# A nanobody against a bacterial transcriptional regulator

The starting design is a 124-residue nanobody that sits against a helical face of its target, a bacterial transcriptional regulator with C-terminal CBS domains. The target sequence may represent just one domain.

Target: MKITLPALKIALSTNIKRLRKEQGISQEKLALKADIDRSYMSEVERCLANPSIEALLKIGNALEVTPCELLQLGKKRS

Starting nanobody: EVQLVESGGGLVRAGGSLRLSCAASLRIFPGDYYTMGWFRQDPGKEREFVAAIDMDDGTASYPDSVKGRFTISKDNARNAVYLQMNNLKPEDTAVYYCAVFLWLPRSRILYLYWGQGTQVTVSS

This is the structural model for those sequences.
Amino acid sequence: MKITLPALKIALSTNIKRLRKEQGISQEKLALKADIDRSYMSEVERCLANPSIEALLKIGNALEVTPCELLQLGKKRS
Amino acid sequence: EVQLVESGGGLVRAGGSLRLSCAASLRIFPGDYYTMGWFRQDPGKEREFVAAIDMDDGTASYPDSVKGRFTISKDNARNAVYLQMNNLKPEDTAVYYCAVFLWLPRSRILYLYWGQGTQVTVSS
Repeated sequence: MKITLPALKIALSTNIKRLRKEQGISQEKLALKADIDRSYMSEVERCLANPSIEALLKIGNALEVTPCELLQLGKKRS
Repeated sequence: EVQLVESGGGLVRAGGSLRLSCAASLRIFPGDYYTMGWFRQDPGKEREFVAAIDMDDGTASYPDSVKGRFTISKDNARNAVYLQMNNLKPEDTAVYYCAVFLWLPRSRILYLYWGQGTQVTVSS
């Protein structure tokens, strides 16, 4: 089964939230650190945005991970 | 192993309501993190996002096509989510799939698990 864009957006949201919670920072602090509009960061975490490669880089740098780590999604066979 | 069991599908007339349930067979440990949701699929088409909920903070997301009509909710004690579908339309007819996005700290990988699906049919 191929990965759909909505599933990737949920994976992105889940990875971002996990990483920032591990670092003890809020969504607002992440937006400031990444130089991303606060409402746009909220849209990303609510799976409503389709962020550019540049946006993923900014978020990744703020979280000290690569864009690859933000988009990672493994699939288990069942 | 993660297993997902959907229930609550069926046949309903346009304007009616259904409530879908999904329970995940999984054990949550400290550091685990997961999002649950619902997707739907017509034959020959890609799965369409319907709803998702962060099982930690409860934040819910919906596409415009269902916003205001569908509500996702969670029960962490049962590792379960529910989809309340109101004011149903014939275009809501689809197989509805439960999904779990589970992050495990030991593997450091976010995994996607799917249920087997439950049919929802909305007749005019």

Numbering is sequential along each chain, not by an antibody scheme. All structures and outcomes here are model predictions, not experimental results.

The binder's framework residues Phe39 and Phe49, with Phe101 of CDR3, gather around the target's Ile10. Further along that helix, CDR1 meets Thr14, and the aspartates of CDR2 face Lys17 and Lys21. CDR3 also runs beside the target's tail, from Gln72 to Lys76.

## CDR1 and the helical face

The first candidate carries Tyr33His, and the binder is predicted to hold the target less firmly. In CDR1, Tyr33 lies across the target's Thr14, Arg18 and Lys21, hydrogen bonding to the last. Histidine reaches only Arg18, and the binder's Asp56 loses its salt bridge to Lys21. The smaller ring probably covers too little of the helix.

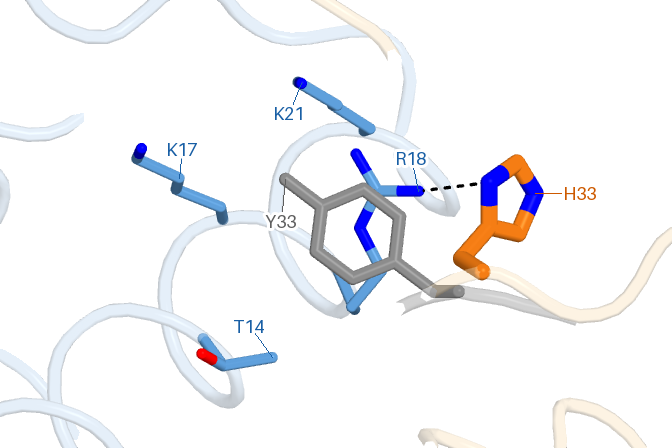
Tyr33His beside Thr14, Lys17, Arg18 and Lys21, with the old side chain gray, the new one orange and target residues blue. In every panel, a dashed line is a polar contact in that particular model; only those that persist from model to model count as bonds in the text.

The predicted binding verdict for Tyr33Phe/Thr35Ile/Asp56Glu/Asp57Glu: worsened. In CDR1, Phe33 loses the target's Lys21, while Ile35 still touches Ile10 but cannot make threonine's hydrogen bond to Thr14. In CDR2, Glu56 switches from Lys21 to Arg18, and Glu57 keeps Lys21 but drops Lys17. These conservative swaps disturb several polar contacts at once, so none can be singled out.

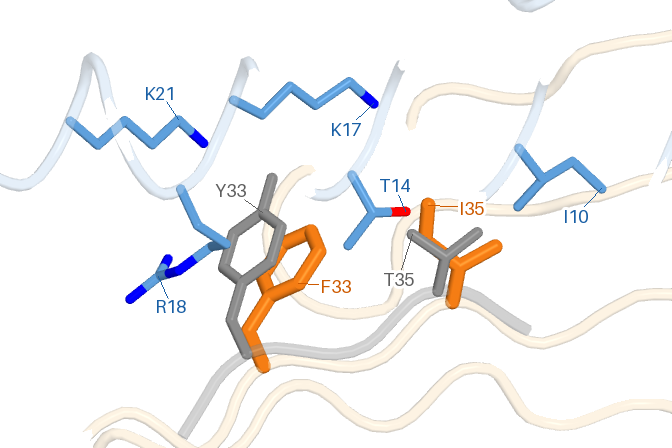
Tyr33Phe and Thr35Ile with the target's Ile10, Thr14, Lys17, Arg18 and Lys21.

For binding to the target, Tyr33Thr/Ala52Leu/Phe101Leu/Leu110Asp is expected to be highly detrimental. The prediction settles on no reliable pose, leaving only the old contacts to reason from. The mutations remove two interface rings, enlarge a CDR2 residue that grazes the target's Ile10, and put a charge where CDR3's Leu110 meets Ala11, Thr14 and Leu73. Any of these could spoil a largely nonpolar fit.

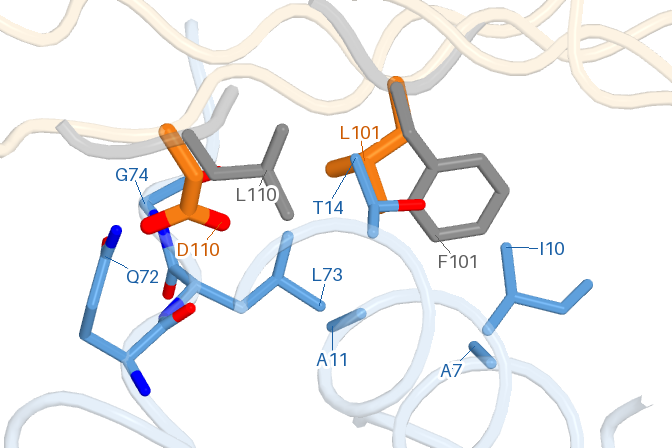
Leu110Asp and Phe101Leu laid onto the earlier pose, near the target's Ala7, Ile10, Ala11, Thr14 and Leu73.

## The target's lysines

If the binder undergoes Tyr113Gly, the complex is predicted to form far less readily. Tyr113, at the end of CDR3, rests against the target's Lys76, and the glycine variant cannot be placed with confidence. Glycine offers no surface to the lysine's long carbon chain, and its flexibility may also loosen the loop.

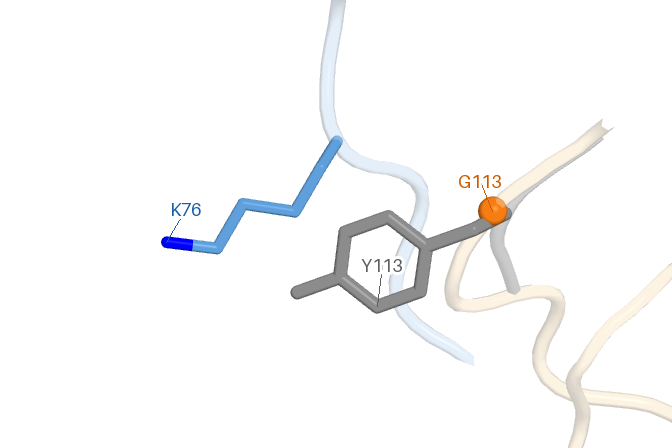
Tyr113Gly laid onto the earlier pose, beside the target's Lys76.

With Asp57Thr in place, the binder is predicted to fall far short of the best design so far. CDR2's Asp57 forms salt bridges with the target's Lys17 and Lys21, which neutral threonine cannot do. No dependable pose emerges, but the lost charge is a plausible cause.

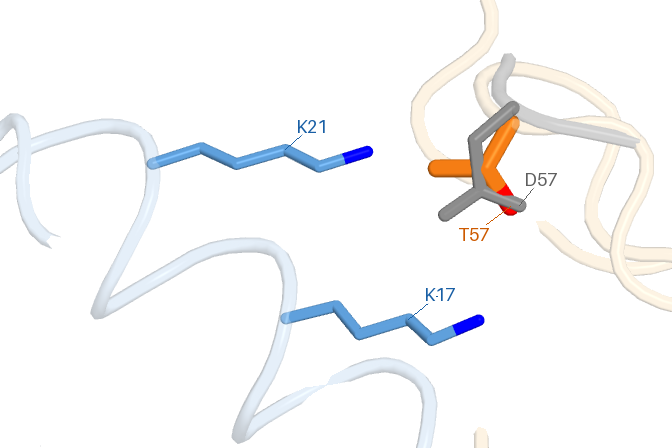
Asp57Thr laid onto the earlier pose, with the target's Lys17 and Lys21.

With Asp54Glu, the modelled binder holds the target much less firmly. Asp54, also in CDR2, pairs with the target's Lys17, and the variant's placement is uncertain. Since glutamate keeps the charge, the trouble may be geometric: an extra methylene shifts the carboxylate.

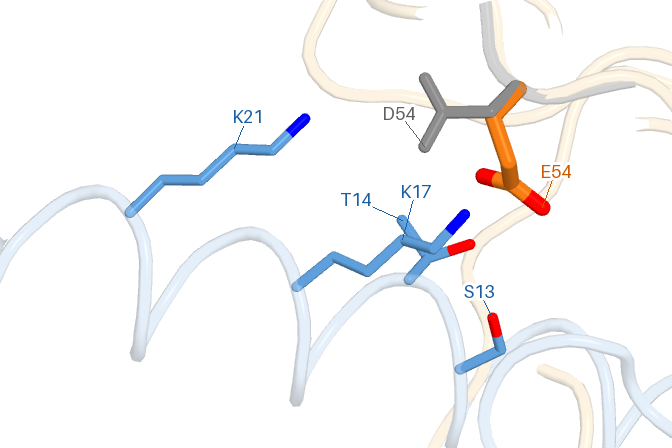
Asp54Glu laid onto the earlier pose, near the target's Ser13, Thr14, Lys17 and Lys21.

## Along CDR3

The computed binding verdict for Trp103Phe: improved. Both rings lean on the target's Arg18, and with phenylalanine present, the binder's Leu110 also reaches Asn15. The smaller ring may let CDR3 settle more comfortably against the helix. This candidate becomes the best design so far.

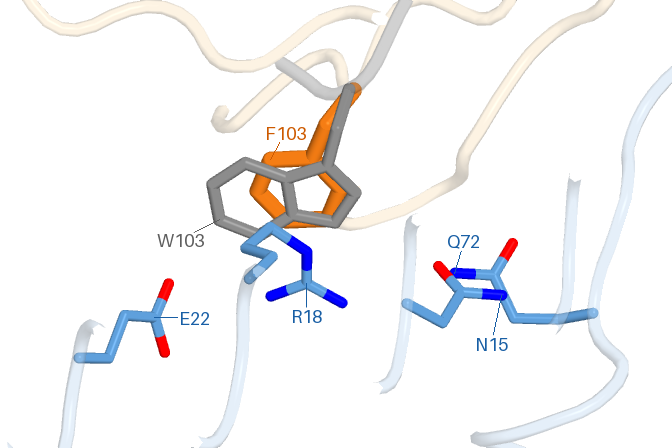
Trp103Phe with the target's Asn15, Arg18, Glu22 and Gln72.

Tyr111Ser is predicted to be beneficial for binding, and it is carried forward too. Tyr111 lies against the target's Gly74 and Lys76, whereas serine only brushes Leu73 and Gly74. The binder's Ile109 gains contact with Gln72, and Leu110 gives up Asn15. These contacts do not clearly explain the gain, though the large ring is evidently dispensable.

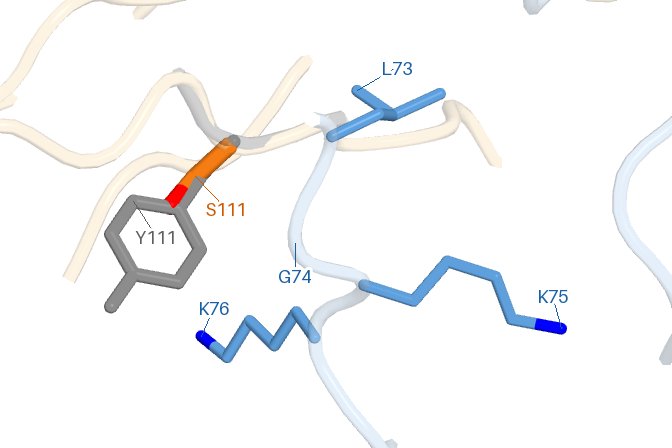
Tyr111Ser beside the target's Leu73, Gly74, Lys75 and Lys76.

## Across the loops

If the binder takes on Tyr33Ala/Thr35Tyr/Phe103Asp/Ser111Tyr, the complex is expected to form much less readily. There is no trustworthy pose to inspect. The candidate strips away both rings that rest on the target's Arg18, adds bulk beside Ile10 and Thr14, and restores the tyrosine by the tail. Asp103 could in principle pair with Arg18, but any such benefit fails to rescue the combination.

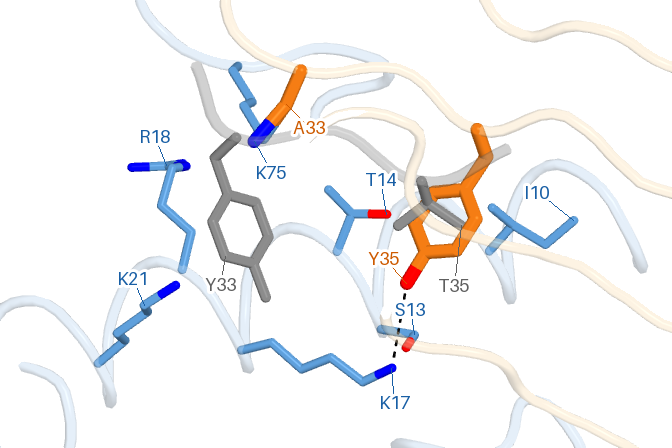
Thr35Tyr and Tyr33Ala near the target's Ile10, Ser13, Thr14, Lys17, Arg18 and Lys21.

With Asp54Ile/Asp57Trp/Leu112Glu/Tyr113Asn in place, the binder badly underperforms the best design so far in the prediction, and its position is unresolved. CDR2 loses two acids that face the target's Lys17 and Lys21, while CDR3 trades its nonpolar cover of Leu73 and Lys76 for polar groups. Both regions probably become poorer matches, but their effects cannot be separated.

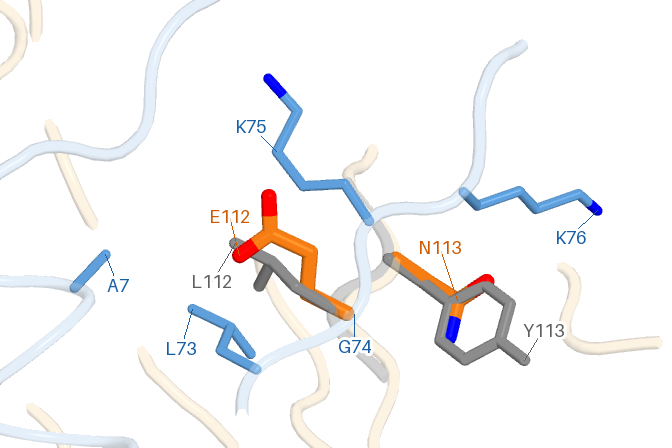
Leu112Glu and Tyr113Asn laid onto the earlier pose, near the target's Ala7, Leu73, Gly74 and Lys76.

With Tyr33Phe/Pro105Arg/Arg108Gly/Ile109Thr, the binder is predicted to hold the target more firmly, making this the best design so far. Phe33 covers the target's Thr14, Lys17, Arg18 and Lys21 as tyrosine did, without the hydrogen bond. In CDR3, Thr109 keeps contact with Gln72, and position 105 has no consistent partner before or after. Gly108 removes a positive charge close to the target's Arg18.

Relieving that repulsion is an appealing explanation, but no candidate tests it alone. The gain comes even though the binder's Asp57 lets go of Lys17 and Ala52 loses touch with Ile10.

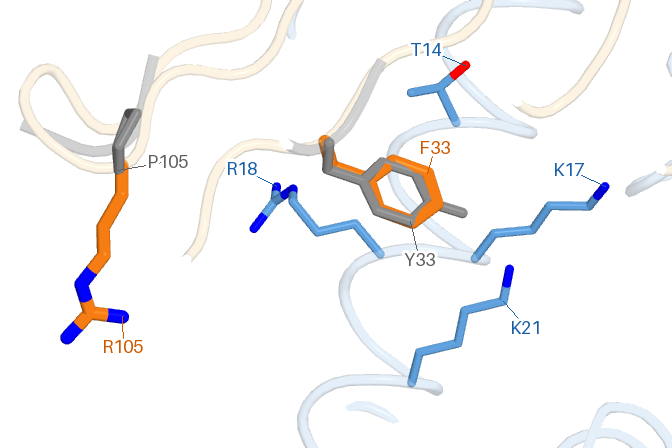
Tyr33Phe and Pro105Arg, with the target's Thr14, Lys17, Arg18 and Lys21.

## Around Leu73 and Thr14

The predicted binding verdict for Leu112Met: steady. This CDR3 residue touches the target's Leu73 and makes backbone hydrogen bonds with Gly74 and Lys76. Methionine preserves all of that and also reaches Ala7. Either nonpolar chain seems adequate, and leucine stays.

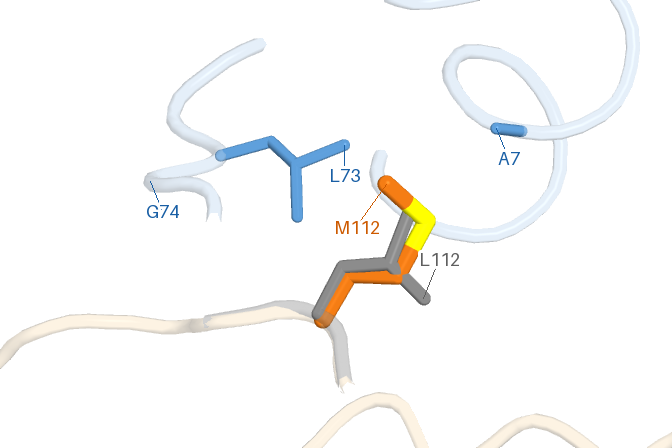
Leu112Met with the target's Ala7, Leu73 and Gly74.

For binding, Thr35Tyr on its own is predicted to be strongly detrimental. CDR1's Thr35 touches the target's Ile10 and hydrogen bonds to Thr14. Tyrosine spreads further and bonds to Ser13 and Lys17 instead, while the binder's Phe101 loses Ala11. Despite its wider reach, the ring probably crowds a spot that threonine fits neatly.

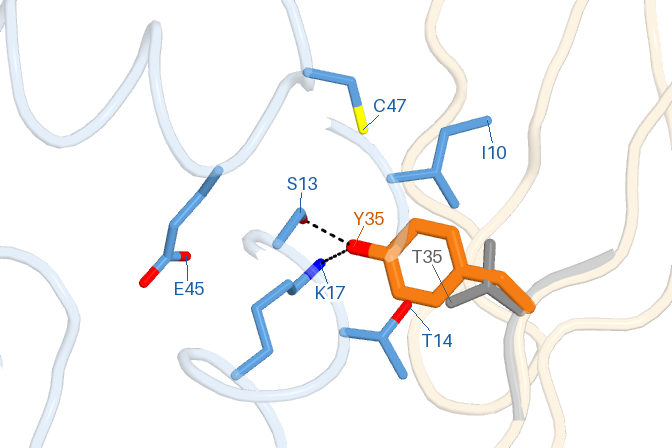
Thr35Tyr among the target's Ile10, Ser13, Thr14, Lys17 and Glu45.

If the binder undergoes Leu110Trp, the modelled complex forms far less readily, with no well-defined pose. CDR3's Leu110 nestles among the target's Ala11, Thr14 and Leu73, while its backbone bonds to Gln72 and Gly74. Tryptophan is likely too large to fit there without pulling the backbone away.

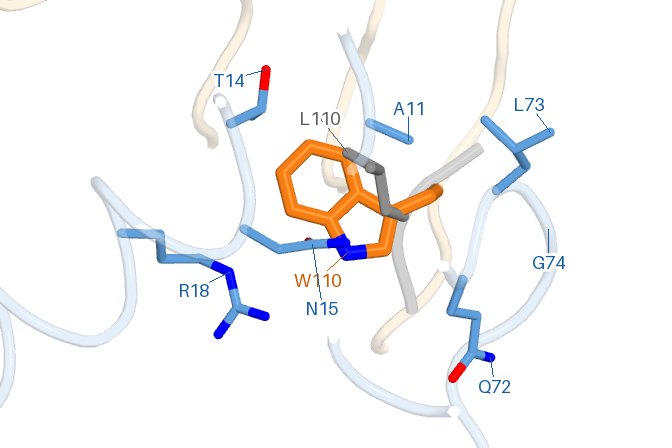
Leu110Trp near the target's Ala11, Thr14, Gln72, Leu73 and Gly74.

## Around Ser13 and Lys17

With Asp54Asn in place, the binder is predicted to roughly match the best design so far, which keeps its aspartate. Salt bridges to the target's Lys17 and Lys21 give way to a glancing contact with Lys17, and the binder's Asp57 switches from Lys21 to Lys17. Set beside Asp54Glu, this suggests that shape matters more than charge here, perhaps because neighboring acids can compensate.

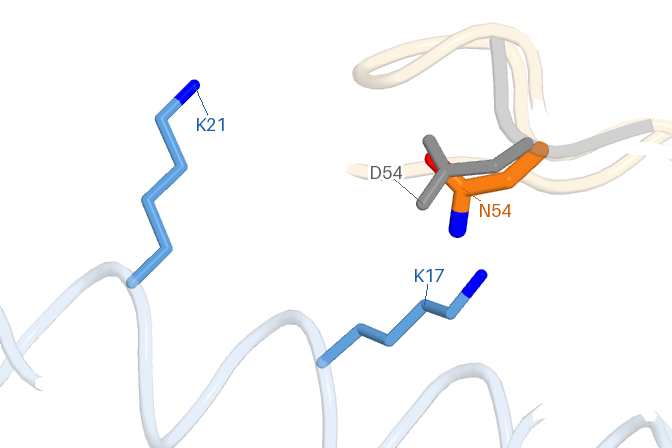
Asp54Asn with the target's Lys17 and Lys21.

With Thr35Lys, the binder is expected to hold the target far less firmly. Lysine hydrogen bonds to the target's Ser13 but gives up the bond to Thr14 and the contact with Ile10. In CDR3, Phe101 loses Leu73 and Leu112 loses its backbone bond to Gly74. As with tyrosine, a long side chain here seems to unsettle the wider interface.

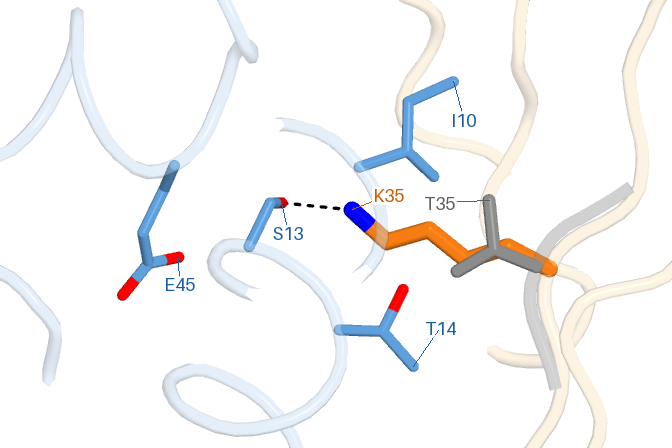
Thr35Lys with the target's Ile10, Ser13, Thr14 and Glu45.

The computed binding verdict for Asp54Tyr: worsened. Tyrosine replaces the salt bridges with hydrogen bonds to the target's Ser13 and the backbone of Glu45, and it leans on Lys17. The binder's Phe33 loses Lys21, but that also happens with asparagine, so the contacts leave the decline partly unexplained. Extra bulk may be a poor fit, though length alone cannot explain why glutamate fared worse in an earlier design.

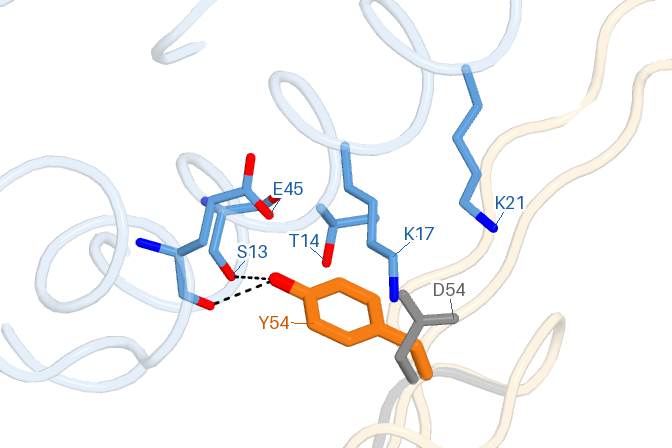
Asp54Tyr with the target's Ser13, Thr14, Lys17, Lys21 and Glu45.

## What the target wants

The best design overall carries Tyr33Phe/Trp103Phe/Pro105Arg/Arg108Gly/Ile109Thr/Tyr111Ser. It is predicted to bind far better than the starting design, with a confidently modelled interface.

Final nanobody: EVQLVESGGGLVRAGGSLRLSCAASLRIFPGDFYTMGWFRQDPGKEREFVAAIDMDDGTASYPDSVKGRFTISKDNARNAVYLQMNNLKPEDTAVYYCAVFLFLRRSGTLSLYWGQGTQVTVSS

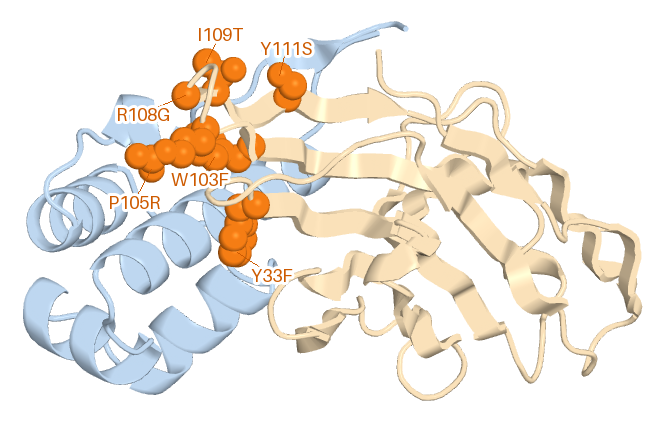
The final complex, with the target pale blue, the binder pale orange and side chains that differ from the start as orange spheres.

The predictions favor a nonpolar center, with the binder's Phe39, Phe49 and Phe101 around the target's Ile10, although none of these was varied alone. Beside them, they favor a small threonine at binder position 35, hydrogen bonding to Thr14. Along the target's tail, where CDR3 pairs backbone to backbone, they favor leucine at 110, leucine or methionine at 112, serine over tyrosine at 111, and tyrosine at 113 against Lys76.

On the target's basic stretch of Lys17, Arg18 and Lys21, the predictions favor a six-membered ring at binder position 33, phenylalanine over tryptophan at 103, aspartate at 57, and a compact aspartate or asparagine at 54. Keeping positive charge away from Arg18 may also help. They disfavor long or bulky side chains at 35 and 54, tryptophan at 110 and glycine at 113, even where the replacement keeps a charge or adds new contacts.